Researcher: Which surface of the target does this nanobody cover? The target is an Lrp/AsnC family transcriptional regulator from Gammaproteobacteria.

Target sequence: MGDVSLVNPELTGNKLTLLVSVEMERDRKDLYDAFKRVISQAAEVRHCYQITGNYDFMMVVTVPDIQAYESFVDRVLHTEANIRKFQTSVSLRTVKSSTEIPLSQ

Starting nanobody: QVQLVESGGGLVQPGGSLRLSCAASGFDVRSNSMYWVRQAPGKGPEWLSHMRANDGDKKYTDSVKGRFTISRDNAKNTLYLQMNSLKPDDTAVYYCVAWVLGDSHERYWGQGTQVTVSS

The predicted pose of the binder on its target:
């Protein structure tokens, strides 16, 4: 019994994906740990990486629409004590997504 | 350049009222989220009130809800905090804070204005 052809994936995947780079104000371990704890509890955040370069963190946020993103920003980012600035990029299209790691040597 | 200048602080008796102003330049107060934050001596900052960009939705922390009112005048590019029923515990430096959209969302602070509530 195959009903898979009756389900349009686009109708079940109506989500907005944001790539968010975050710059912290102070380089203090306790403030970084506090930020990580807040982010770990935020369901909208699918991934969060501490990174090198001009930003300190990069995270992938998934929300139903832009209004939900604005609420997430207000609740999670705007009042977080150590955030200096952040930059948001909207994912327009997924070009590749893979969970398998190629086996080599 | 972005600037925020607070004014209207001073000495006031318990139960009194003050109105703080935050004159903004370099961005529109209507289009950017803004906050009032206070810091008492020896304490961390307390985020008191939020005026959300565009729709102007207002939020307050419990300690000031019902006593303080955030507002803005888009024509004067100015944010306000009306403070009623002031208590000695409200003594602090009050800051205007804006999250301004440019190449990124960046947080800016004013210089602060002192409010002292004492008999």
């Amino acid at each position: 019994m195959g009903d898979v052809s009756l389900v349009n994936p686009e109708l079940t995947g109506n989500k907005l994906t944001l790539l968010v780079s975050v710059e912290m104000e102070r380089d203090r371990k306790d403030l970084y740990d506090a930020f990580k704890r807040v982010i770990s509890q935020a369901a909208e955040v699918r991934h969060c990486y501490q990174i090198t370069g001009n930003y300190d963190f990069m995270m992938v946020v998934t929300v139903p629409d832009i209004q939900a993103y604005e609420s997430f920003v207000d609740r999670v980012l705007h009042t977080e004590a150590n955030i200096r600035k952040f930059q948001t990029s909207v994912s327009l299209r997924t070009v590749k997504s893979s969970t398998e790691i190629p086996l080599s040597q | 350049q972005v600037q925020l200048v607070e004014s209207g602080g001073g000495l006031v008796q318990p139960g009194g009222s003050l109105r703080l102003s935050c004159a903004a330049s370099g961005f529109d107060v209507r289009s950017n989220s803004m906050y009032w934050v206070r810091q008492a001596p020896g304490k961390g900052p307390e985020w008191l009130s939020h005026m959300r960009a565009n729709d102007g939705d207002k939020k307050y922390t419990d300690s000031v809800k019902g006593r303080f009112t955030i507002s803005r005048d888009n024509a004067k590019n100015t944010l306000y905090l009306q403070m009623n029923s002031l208590k000695p515990d409200d003594t602090a430096v009050y800051y205007c804070v804006a999250w301004v959209l440019g190449d990124s969302h960046e947080r800016y602070w004013g210089q602060g204005t002192q409010v002292t509530v004492s008999s």

Modeller: It covers a helix bearing Asp74 and His78, the following loop, and a strand from Arg84 to Gln87. The binder's Tyr35, His50 and Arg52 meet the helix, its Trp99 lies between helix and strand, and its CDR3 residues 104 to 107 run along the strand. Numbering is sequential along each chain, not by an antibody scheme. All structures and changes in binding here are predicted, not measured.

Researcher: The starting design is our parent until a trial beats it. What do S104W and H105W do in CDR3?

Modeller: The pair is inferior by the score. Trp104 keeps serine's contact with target Gln87 and adds Lys85. Trp105 keeps histidine's packing and backbone hydrogen bond with target Phe86 and also reaches His78. However, the binder's Tyr35 loses its hydrogen bond to target His78, and its His50 and Arg52 let go of target Asp74. The two bulky rings may gain their contacts at the expense of the fit on the helix.

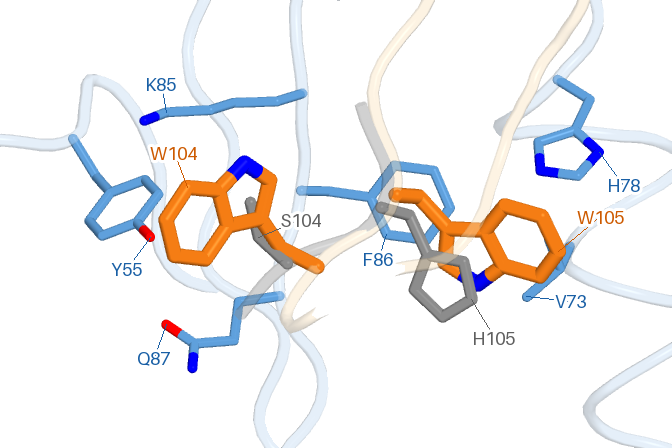
S104W and H105W near target His78, Lys85, Phe86 and Gln87, with old side chains gray, new ones orange and target residues blue. In every panel, a dashed line is a polar contact in that particular model; some don't hold up in repeat predictions, and the text doesn't count them.

Researcher: What about Y35R in CDR1, with S104D?

Modeller: By the score, that is far inferior. In the parent, Tyr35 lies against target His78 and hydrogen-bonds to it, while Ser104 touches target Gln87. The variant has no reliable predicted placement, and this trial alone cannot tell which new charge is responsible.

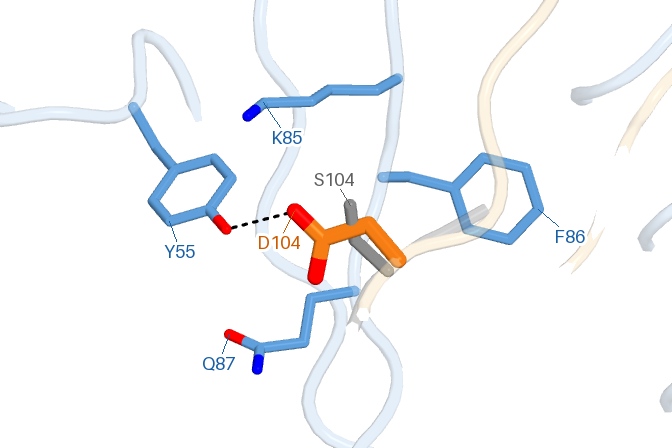
S104D beside target Tyr55, Lys85, Phe86 and Gln87.

Researcher: How does S33L fare, also in CDR1?

Modeller: It is inferior by the score. Ser33 only grazes target Asp74 and His78. Leucine settles against His78, but the binder's Tyr35 loses both its contacts there, and its His50 leaves target Asp74. The larger side chain seems to compete for space already in use.

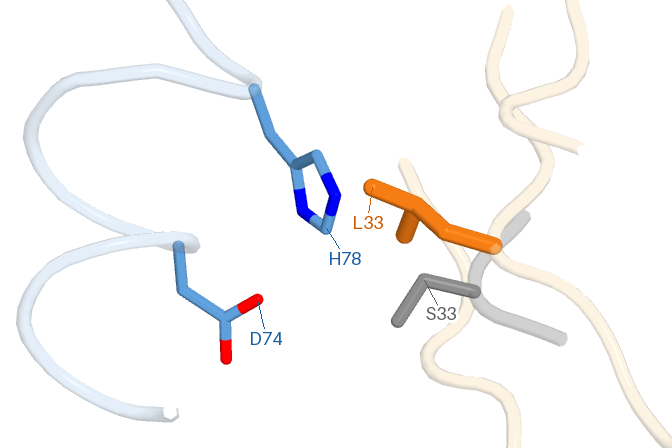
S33L with target Asp74 and His78.

Researcher: And E106L in CDR3?

Modeller: The score makes it far inferior. Glu106 forms a salt bridge with target Arg84 and rests against both Arg84 and Lys85. The leucine variant cannot be placed with confidence, plausibly because a hydrocarbon offers these positive residues no opposite charge.

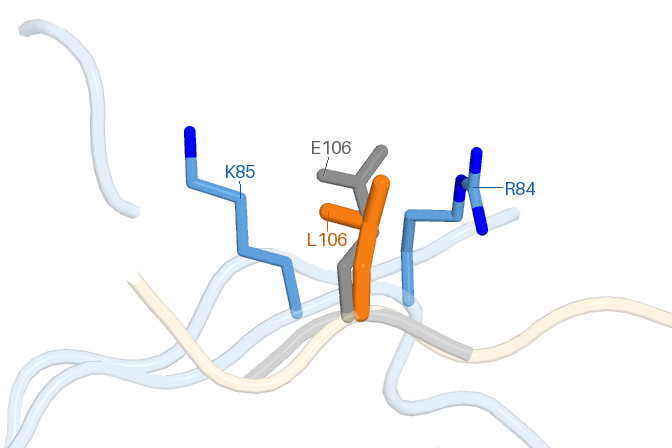
E106L next to target Arg84 and Lys85.

Researcher: What happens with R52Y in CDR2?

Modeller: This swap is inferior to the parent by the score. Arg52 makes a salt bridge with target Asp74, which neutral tyrosine cannot reproduce. That loss is a likely cause, though the variant's pose is too uncertain to show what tyrosine does.

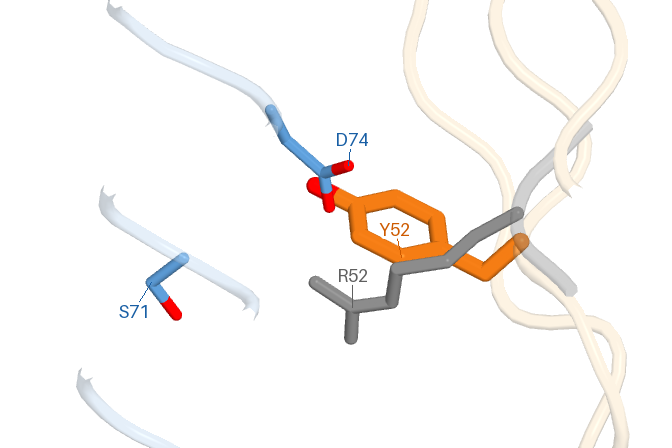
R52Y near target Ser71 and Asp74.

Researcher: Suppose S104D comes with Y35H.

Modeller: By the score they are about level with the parent, which stays. His35 still leans on target His78 but lacks tyrosine's hydrogen bond. Asp104 trades the contact with target Gln87 for a hydrogen bond to Tyr55, a salt bridge to Lys85, and packing against Lys85 and Phe86. Gains and losses may cancel. Since only position 35 differs from the earlier S104D pair, Arg35 looks like the trouble there.

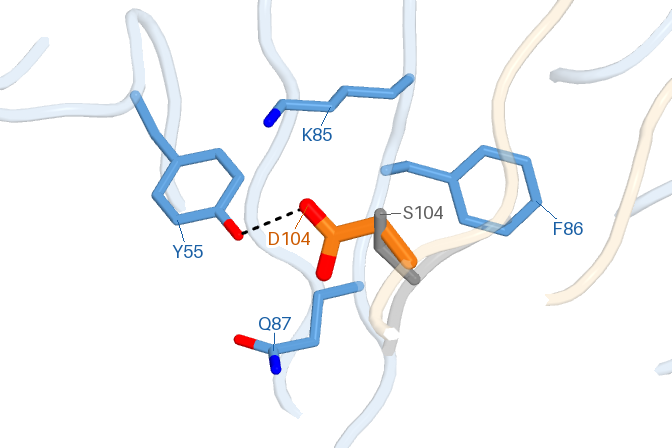
S104D among target Tyr55, Lys85, Phe86 and Gln87.

Researcher: What does S33N give?

Modeller: A design that is inferior by the score. Unlike serine, Asn33 hydrogen-bonds to target Asp74 and His78. Yet the binder's Tyr35 stops packing against that histidine, and its His50 and Arg52 lose the aspartate. As with leucine, a larger residue here appears to displace its neighbours.

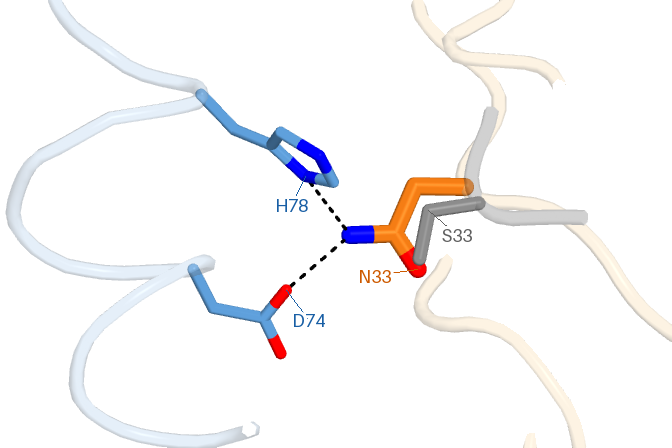
S33N beside target Asp74 and His78.

Researcher: How about S33F together with R107H?

Modeller: That combination is far inferior by the score. Arg107 hydrogen-bonds to the target backbone at Ala81 and Ile83, and pairs its own backbone with target Arg84. No dependable pose emerges for the variant. Histidine may be too short to reach the loop, and phenylalanine may crowd the helix that Ser33 only brushes, but neither swap is isolated.

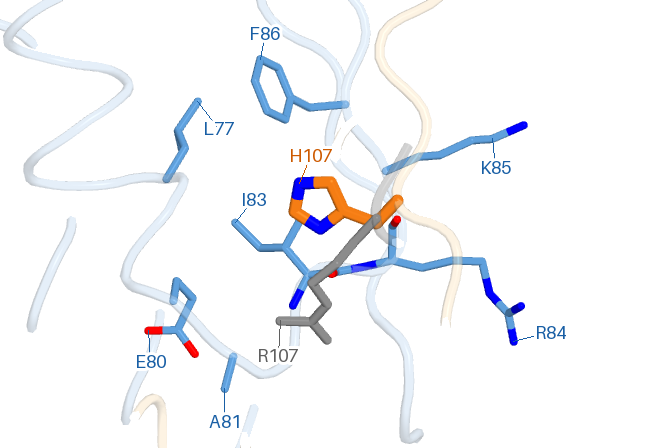
R107H with target Glu80, Ala81, Ile83 and Arg84.

Researcher: And H105T alone?

Modeller: It is superior by the score and becomes the parent. Thr105 keeps histidine's backbone hydrogen bond and packing with target Phe86, so the contacts do not explain the gain. Threonine generally favors an extended backbone, which might suit pairing with the target strand.

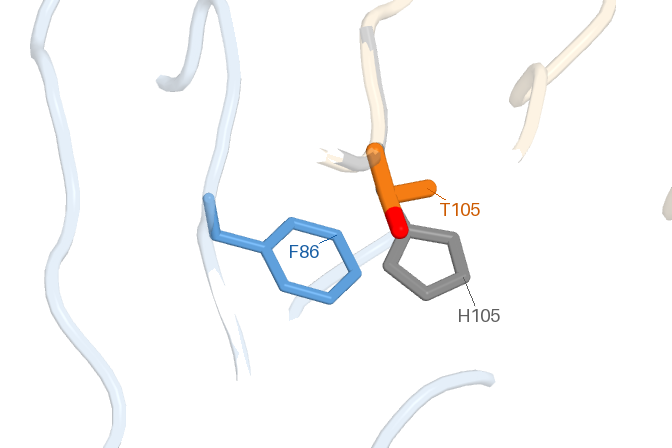
H105T beside target Phe86.

Researcher: What comes of S104A with R107Q?

Modeller: The score rates this pair superior, and both swaps join Thr105 in the parent. Ala104 keeps the contact with target Gln87 and adds Lys85. Gln107 preserves the hydrogen bonds that arginine makes in the Thr105 design, to the target backbone at Glu80, Ala81, Ile83 and Arg84, and also nestles against Ala81. Those bonds evidently need no positive charge. The binder's framework Trp47 gains target Ala81, while its Trp99 loses target Arg84. A closer fit at the loop may help, but neither swap can take the credit alone.

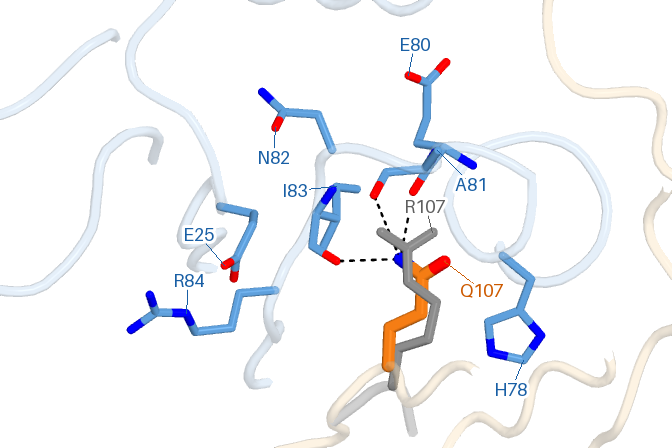
R107Q near target Glu80, Ala81, Asn82, Ile83 and Arg84.

Researcher: What about W99T with Q107R?

Modeller: By the score, the result is far inferior. Trp99 hydrogen-bonds to the backbone of target His78 and spreads across His78, Ile83 and Phe86, while Gln107 holds the target loop. The variant's placement is unreliable. Earlier parents accommodate Arg107, so suspicion falls mainly on threonine being too small to replace the tryptophan ring.

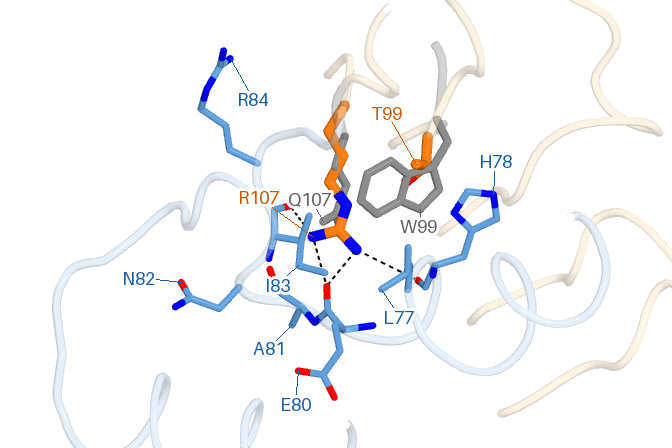
W99T and Q107R with target His78, Glu80, Ala81, Ile83 and Arg84.

Researcher: How do S33A and Y35F do?

Modeller: They are far inferior by the score. Each removes a hydroxyl, and no trustworthy pose remains. Ser33 scarcely meets target His78, whereas Tyr35 hydrogen-bonds to it, so the tyrosine hydroxyl is the likelier loss, though the pair does not prove it.

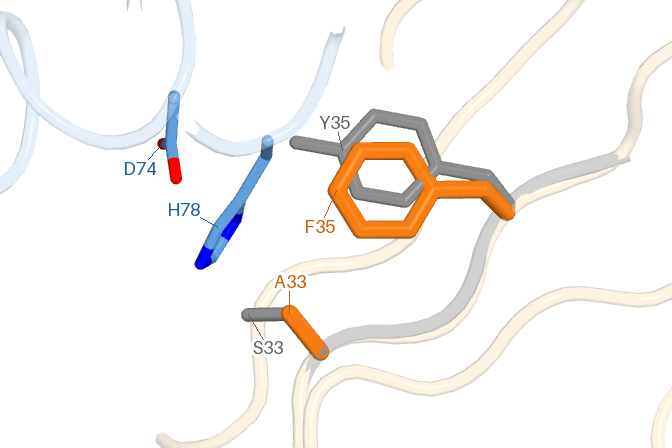
S33A and Y35F laid onto the parent's pose, near target Asp74 and His78.

Researcher: And T105I?

Modeller: Isoleucine is far inferior by the score. Thr105 packs and pairs backbones with target Phe86, while the variant's contacts cannot be assigned. Both side chains are beta-branched, so a preference for strands is not enough. Threonine's smaller size or its hydroxyl probably matters.

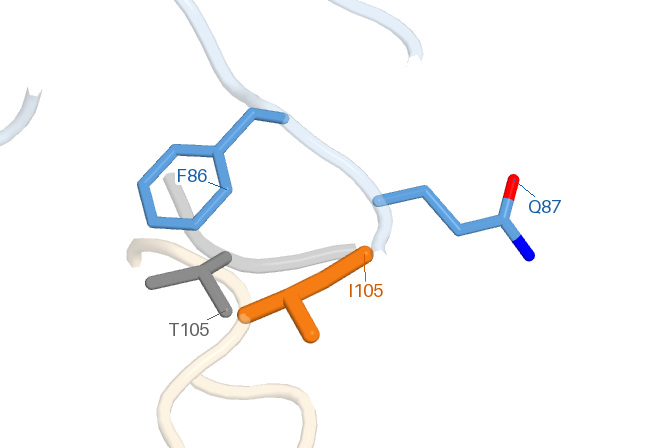
T105I next to target Phe86 and Gln87.

Researcher: What is the effect of D103S in CDR3?

Modeller: It leaves the design far inferior by the score. Asp103 hydrogen-bonds through its backbone to target Gln87. Serine could in principle do the same, yet the variant has no convincing pose, so that contact does not explain the result. Aspartate might help shape CDR3.

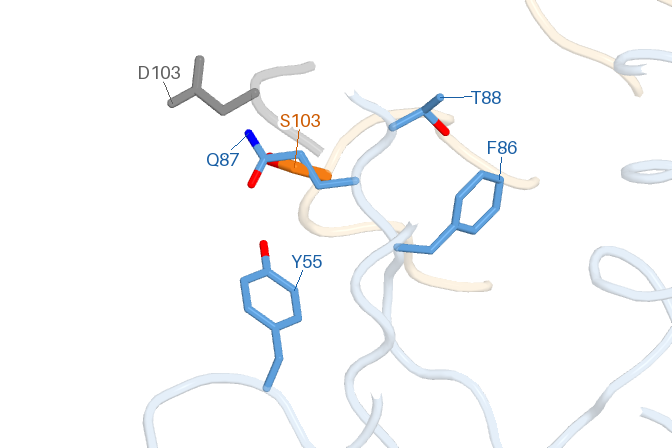
D103S laid onto the parent's pose, with target Tyr55, Phe86, Gln87 and Thr88.

Researcher: What do N54G and K58T do in CDR2?

Modeller: Together they are superior by the score, and both pass into the parent. Neither position has a steady contact with the target before or after, so the contacts offer no explanation. Glycine might ease a turn, or losing lysine's charge might help, but the effects cannot be separated.

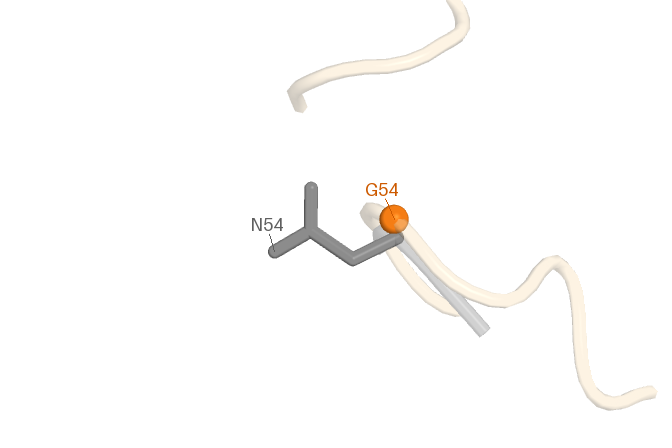
N54G, with no target residue close enough to be drawn.

Researcher: How about D103N with E106S?

Modeller: That trial is far inferior by the score. The parent's Asp103 bonds through its backbone to target Gln87, and its Glu106 pairs with target Arg84 and touches Lys85. The variant cannot be positioned reliably. Removing two negative charges near a positive stretch of strand may be the cause, consistent with the single swaps at both positions.

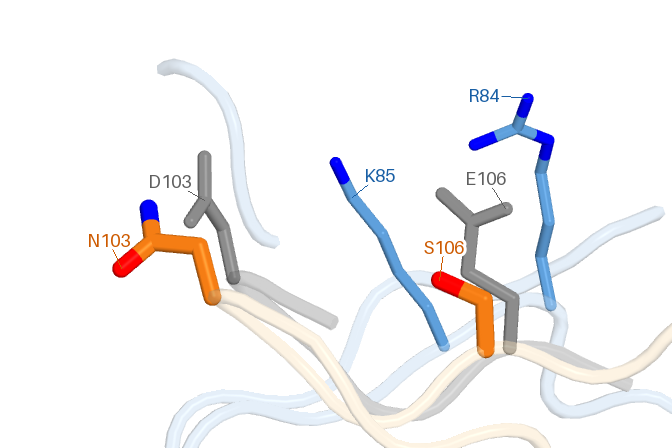
D103N and E106S near target Arg84 and Lys85.

Researcher: And E106D?

Modeller: The score puts it as far inferior. Aspartate keeps the charge but is one methylene shorter, and the pose becomes uncertain. Glutamate's reach, as well as its charge, seems necessary for meeting target Arg84 and Lys85.

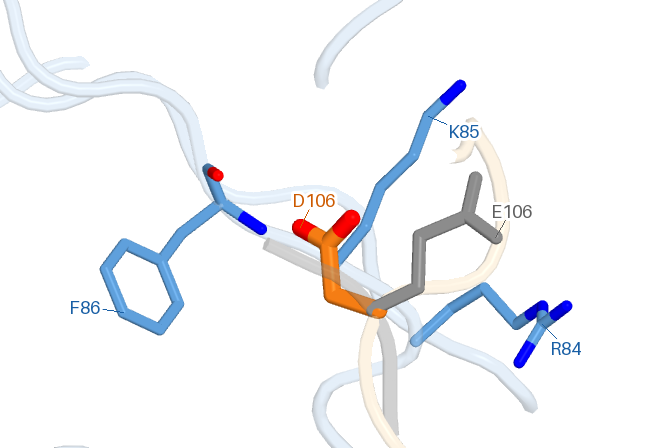
E106D laid onto the parent's pose, beside target Arg84, Lys85 and Phe86.

Researcher: What happens with D103Y and T105M?

Modeller: These swaps are far inferior by the score. The parent's backbone bonds to target Gln87 and Phe86 give way to an unresolved placement. Both swaps put larger, more hydrophobic side chains at positions already sensitive to change, so either could be responsible.

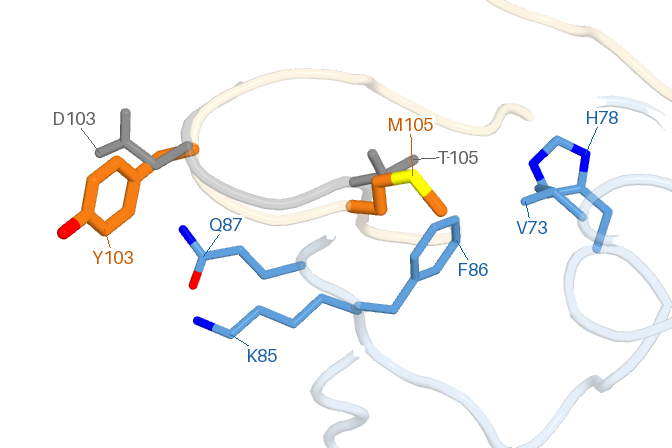
D103Y and T105M laid onto the parent's pose, with target His78, Lys85, Phe86 and Gln87.

Researcher: Which design is best overall?

Modeller: The one carrying N54G, K58T, S104A, H105T and R107Q. It is far superior to the start by the score, and its interface is predicted with confidence.

Final nanobody: QVQLVESGGGLVQPGGSLRLSCAASGFDVRSNSMYWVRQAPGKGPEWLSHMRAGDGDTKYTDSVKGRFTISRDNAKNTLYLQMNSLKPDDTAVYYCVAWVLGDATEQYWGQGTQVTVSS

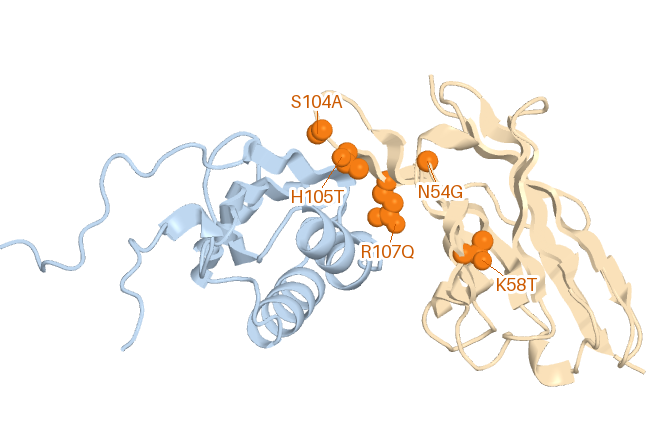
The whole final complex, with the target pale blue, the binder pale orange and side chains that differ from the start as orange spheres.

Researcher: So what does this target want from a binder?

Modeller: Along the target strand, the predictions favor backbone hydrogen bonds from CDR3, with aspartate at binder position 103, a small residue such as alanine at 104, compact polar threonine at 105, and glutamate at 106 to reach target Arg84. At the target loop, they favor a long hydrogen-bond donor such as the binder's Gln107, with its Trp47 against target Thr79 and Ala81.

At the helix, they favor the binder's broad Trp99 ring and hydrogen-bonding Tyr35 around target His78, its His50 against target Asp74, and a small Ser33 that leaves them room. Arginine is preferred to tyrosine at binder position 52, although its salt bridge is not among the final contacts.

They disfavor enlarging binder position 33, placing large hydrophobic residues at 105, removing either CDR3 acid at 103 or 106, shortening Glu106, and adding contacts that cost the existing ones on the helix.